The starting design is a 76-residue minibinder against the peptidase C51 domain of Sle1, an N-acetylmuramoyl-L-alanine amidase from Staphylococcus aureus.

Target sequence: ASATTTNRGYNTPVFSHQNLYTWGQCTYHVFNRRAEIGKGISTYWWNANNWDNAAAADGYTIDNRPTVGSIAQTDVGYYGHVMFVERVNNDGSILVSEMNYSAAPGILTYRTVPAYQVNNYRYIH

Starting binder sequence: DPMSEAELREEAAFIAEREGVPPDYTSRVIEPEGDYAMALEFRDRRTGELLAIIDIAEDNGEYRFVVRTARELAAQ

The binder sits on the target mainly through helix 1 and strand 4. On the strand, Y63 and F65 form backbone hydrogen bonds with target T112 and Y110, respectively, V67 rests against target Y110, and E62 pairs with target R111. On the helix, E10 and E11 form salt bridges with target R87, F14 and I15 cover target L95, R18 pairs with target E36 and E86, and E19 hydrogen-bonds to target Y110.

All structures here are computational predictions, and each outcome is calculated from the modelled interface rather than measured. Each design is compared with the parent sequence, meaning the best one so far.

## Design 1: V67W

V67W gives a predicted loss. Valine lies against target Y110, whereas tryptophan finds no lasting contact, and binder R18 also leaves that ring. The indole is probably a poor fit for this spot.

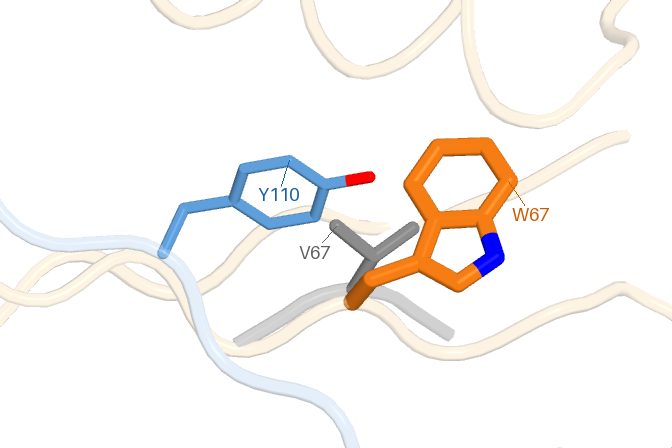
V67W beside target Y110, with the old side chain in gray, the new one in orange and target residues in blue. Dashes in these pictures mark polar contacts in a single prediction; a bond that most other predictions lack is treated as absent in the text.

## Design 2: Y63S

Y63S leaves predicted affinity about the same. Serine gives up the ring's packing against target T112 but retains the backbone hydrogen bonding, suggesting that the ring is dispensable. The parent sequence stays.

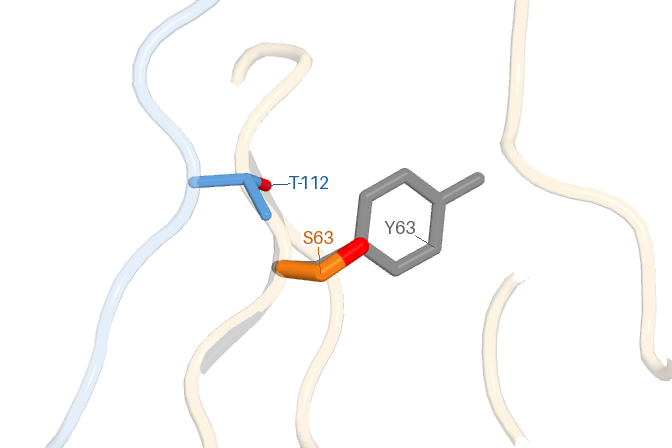
Y63S beside target T112.

## Design 3: F14E, E62V, F65M

Together, F14E, E62V and F65M are neutral in silico and are not kept. Binder E14 trades aromatic packing for a salt bridge with target R87, while V62 gives up the bridge to target R111. M65 loses side-chain packing but keeps its backbone bond to target Y110. Gains and losses may cancel.

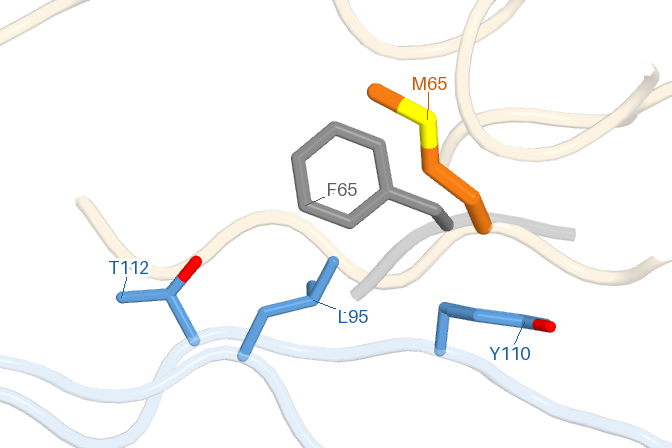
F65M with target L95, Y110 and T112.

## Design 4: F14R

F14R produces a predicted gain and enters the parent sequence. Local contacts do not explain it: packing against target E86, R87 and L95 gives way to a positive charge near R87, normally a repulsive arrangement. The benefit may arise elsewhere, as binder E19 now meets target L108 and binder R64 reaches target S102 and T109.

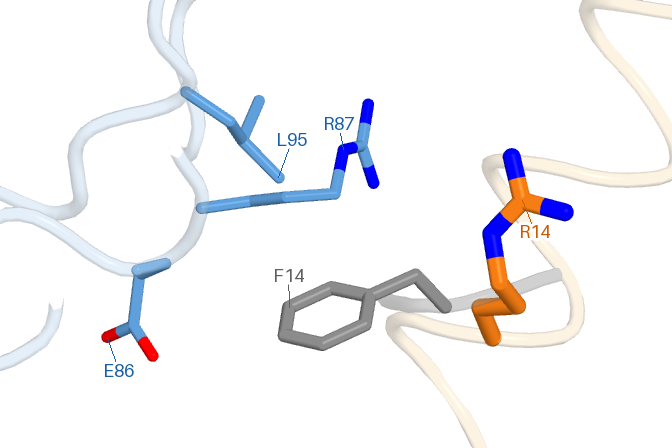
F14R with target E86, R87 and L95.

## Design 5: R14Y

With R14Y, predicted affinity is essentially unchanged, so R14 stays. Tyrosine removes the like-charge pairing and lies against target R87 and L95. That such different side chains perform alike suggests a tolerant helix position.

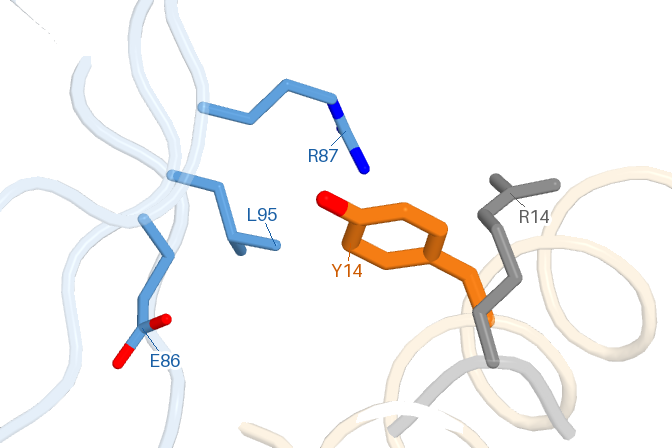
R14Y with target E86, R87 and L95.

## Design 6: E11W

E11W causes a large predicted loss. The glutamate forms a salt bridge with target R87, which a bulky, neutral indole cannot replace. The mutant cannot be placed reliably on the target, so its new contacts are unknown.

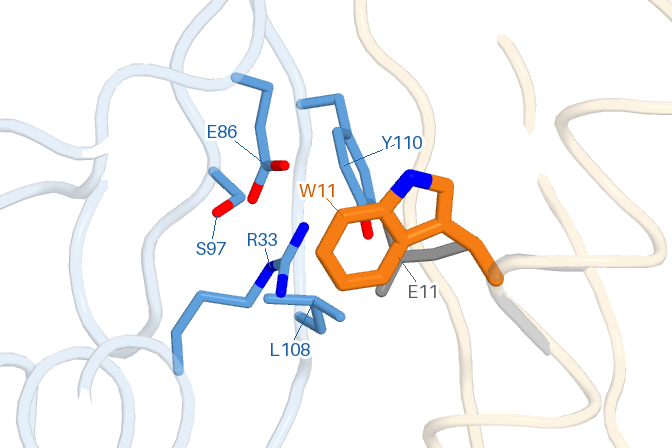
E11W with target R33, E86, S97, L108 and Y110, the old binder superimposed on the new pose.

## Design 7: F65H

F65H underperforms by a wide margin in silico. In the parent sequence, F65 both touches target Y110 and bonds to its backbone; with histidine, the binding mode becomes uncertain. Methionine is tolerated alongside other mutations in design 3, so histidine's polarity may be the problem.

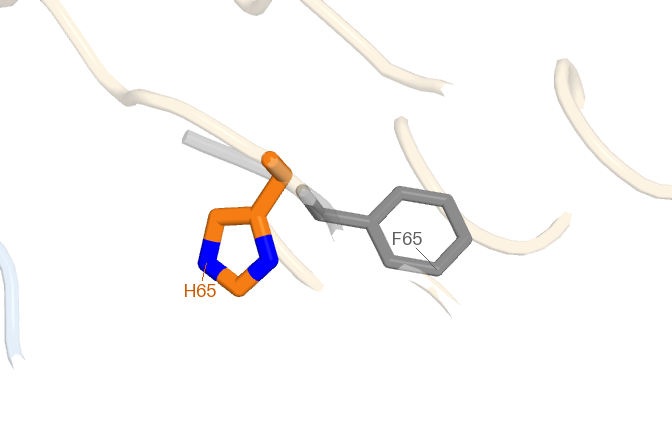
F65H, with the old binder superimposed on the new pose and no target residue near enough to draw.

## Design 8: E11T, R18E, V67I

Predicted affinity is far lower with E11T, R18E and V67I. Binder T11 touches target L95 but lacks the bridge to R87. Binder E18 pairs with target R33 yet sits near the acidic target E86, exchanging one charge conflict for another. I67 loses valine's backbone bond to target L108 and its packing against Y110. Any of these could contribute.

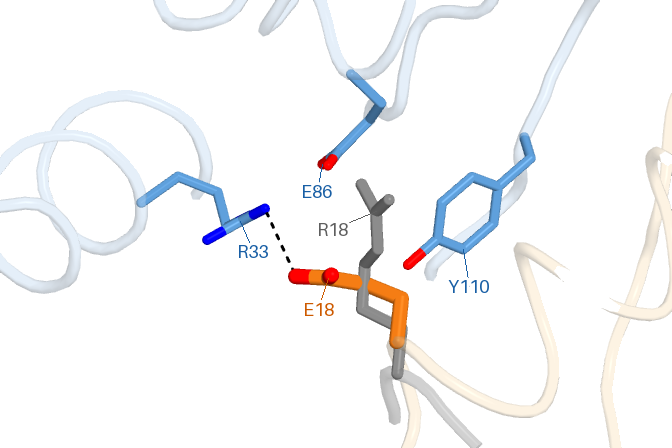
R18E with target R33, E86 and Y110.

## Design 9: R14F, E62Q, T69D

The combination of R14F, E62Q and T69D outperforms the parent sequence in silico and replaces it. The restored F14 covers target R87 and L95, Q62 gives up the bridge to target R111, and loop position 69 has no stable contact before or after.

Binder E19 gains a salt bridge with target R33, and V66 and V67 gain packing against target T109 and L108, while Y63 loses its backbone bonding to target T112. The strand's grip seems to move toward V67, though no single mutation can be credited.

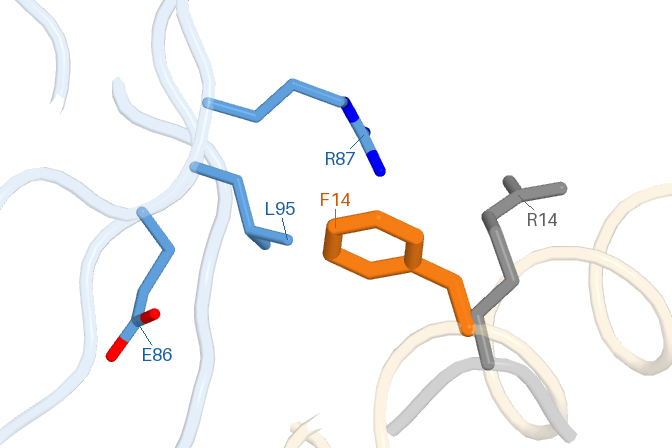
R14F with target E86, R87 and L95.

## Design 10: E11W, R18H, V67M

E11W, R18H and V67M bring a predicted loss. Binder W11 spreads across target R87, N89, I94, L95 and T112 in place of a salt bridge. H18 still touches target Y110 but loses the bridge to E86, and M67 lets go of target L108 and Y110. The broader packing apparently does not compensate.

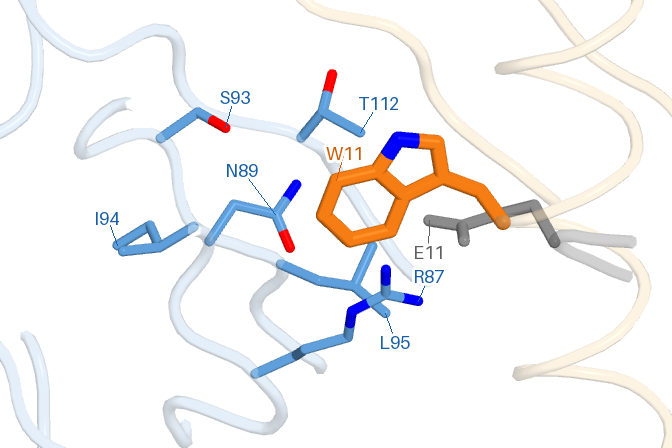
E11W with target R87, N89, S93, I94, L95 and T112.

## Design 11: E49R, Q62S, A74L

With E49R, Q62S and A74L, predicted affinity is lower. Binder S62 adds a hydrogen bond to the backbone of target T112, while positions 49 and 74 remain off the interface. The cost may be indirect: binder R18 loses its bridge to target E86, and E19 its contacts with target R33 and L108.

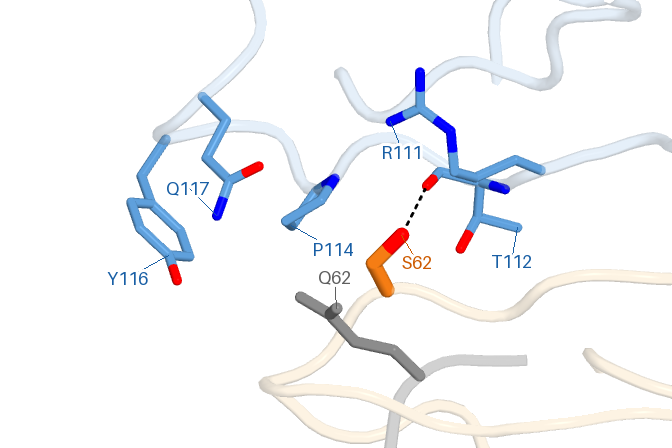
Q62S with target R111, T112, P114, Y116 and Q117.

## Design 12: I15W, R64M, V67N

A large predicted loss follows I15W, R64M and V67N. Binder W15 maintains contact with target Y110, and M64 settles against target T109, where arginine only grazes neighboring residues. N67 loses the hold on target L108 and Y110. Asparagine is polar and less suited to a strand than valine, making it a plausible contributor.

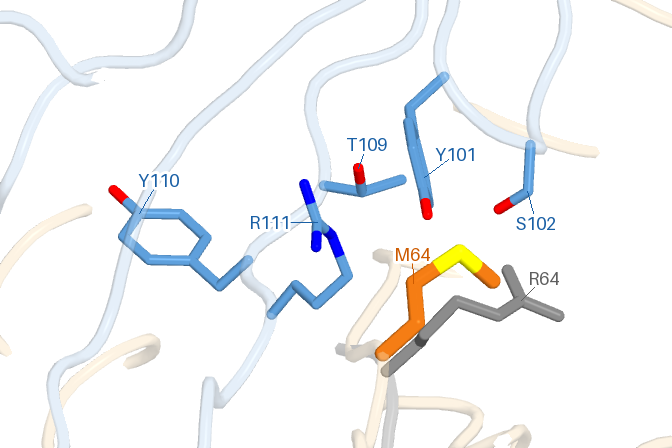
R64M with target Y101, S102, T109, Y110 and R111.

## Design 13: I15L, Q62E, V67F

The design carrying I15L, Q62E and V67F strongly underperforms in silico. The binder adopts a different pose, with L15 against target L108 instead of Y110, and F67 disengaged. Binder E62 reaches target S102, T109 and R111 but lies near the like charge of target E98. The rearrangement makes the individual effects hard to separate.

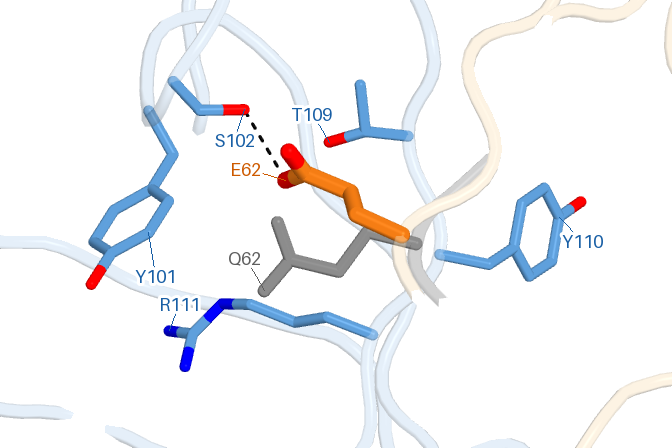
Q62E with target Y101, S102, T109, Y110 and R111, the old binder superimposed on the new pose.

## Design 14: E11Q, I15V, Y63F

E11Q, I15V and Y63F lower predicted affinity sharply. Binder Q11 hydrogen-bonds to target N89 instead of pairing with R87. V15 still touches target Y110, and F63 recovers backbone bonding to target T112. The missing charge at position 11 may matter, as may binder E19 parting from target R33 and L108.

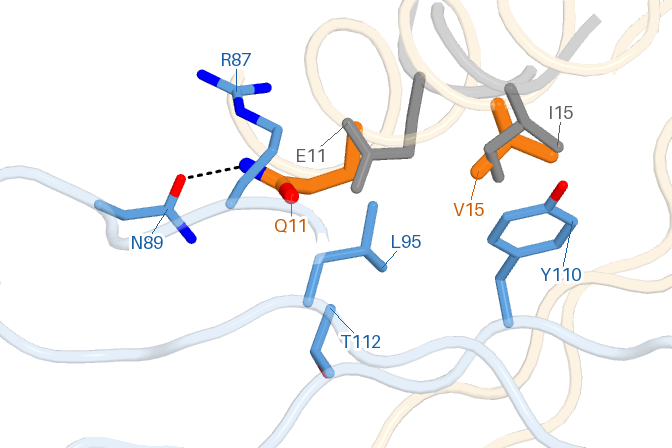
E11Q and I15V with target R87, N89, L95, Y110 and T112.

## Design 15: V29A, M38L, L50I

V29A, M38L and L50I yield a slight predicted gain and are carried forward. They lie in strand 1, strand 2 and a loop, and none engages the target consistently before or after. Interface contacts do not explain the improvement.

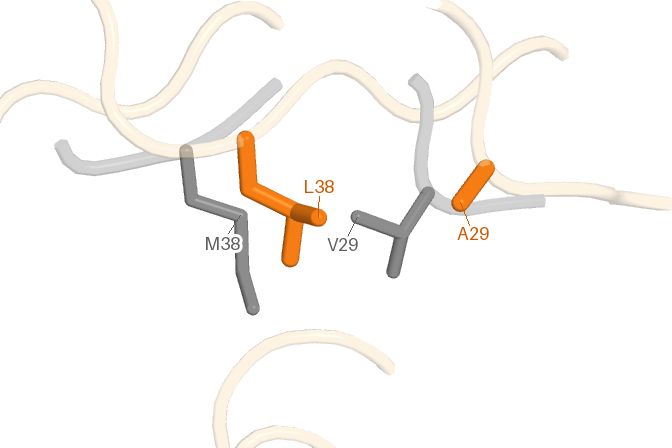
V29A and M38L, with no target residue near enough to draw.

## Design 16: I15L

I15L makes no appreciable difference in silico, and isoleucine stays. Leucine offers similar hydrophobic bulk against target Y110. Elsewhere, binder R18 and Q62 gain hydrogen bonds to target Y110 and R111, perhaps offsetting the loss of binder F14's packing and of E19's bridge to target R33.

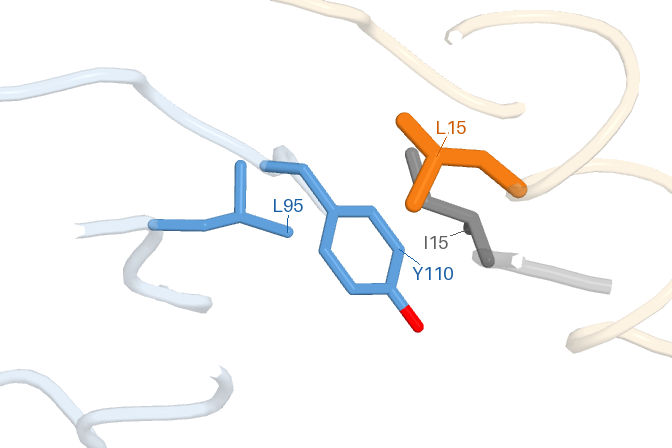
I15L with target L95 and Y110.

## Design 17: E11A, R18K, R64W

E11A, R18K and R64W result in a predicted loss. The pose shifts, and binder A11 merely brushes target R87. K18 preserves the bridge to target E86, and W64 touches target R111 as well as S102. The lost salt bridge at position 11 is again a possible cause, along with binder E19 leaving target R33 and L108.

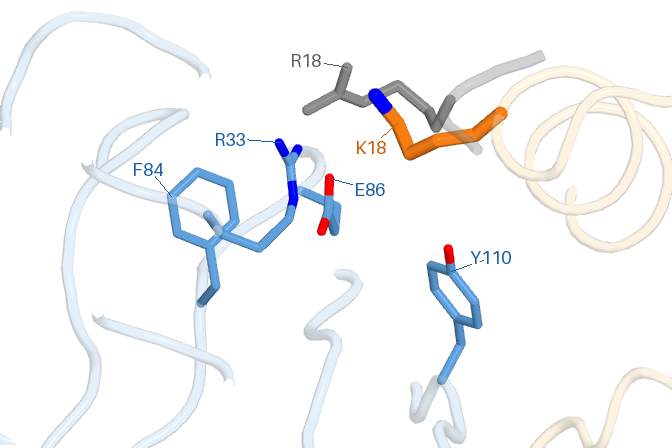
R18K with target R33, F84, E86 and Y110.

## The resulting binder

Design 15 is the best overall, with predicted affinity far higher than the start and a confidently modelled interface. It carries V29A, M38L, L50I, E62Q and T69D, with position 14 back at phenylalanine. None of these mutated residues holds a steady target contact, so their benefit is probably indirect.

Final binder sequence: DPMSEAELREEAAFIAEREGVPPDYTSRAIEPEGDYALALEFRDRRTGEILAIIDIAEDNGQYRFVVRDARELAAQ

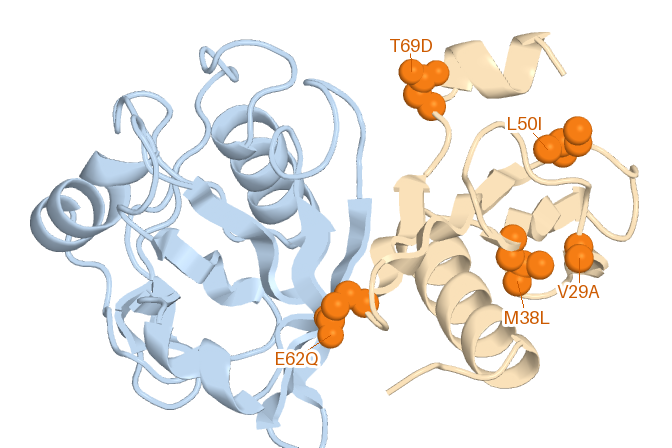
The final complex, with the target in pale blue, the binder in pale orange and side chains that differ from the start as orange spheres.

The predictions favor a binder strand paired with the backbone of target L108 and Y110. Binder position 67 prefers valine: every replacement, even isoleucine, loses steady contact and occurs in an underperforming design, although only tryptophan is tested alone. Position 65 appears to need a hydrophobic side chain, while the ring at 63 seems optional.

On the binder helix, the predictions favor glutamate at 11 facing target R87, an aliphatic residue at 15 against target Y110, and probably a positive charge at 18 near target E86. Binder E19 is never mutated, but its contact with target L108 disappears in many weaker-ranked designs. Position 14 accepts varied chemistry. The changes to avoid, by these predictions, are removing the charge at 11, placing histidine at 65, and putting a larger or polar side chain at 67.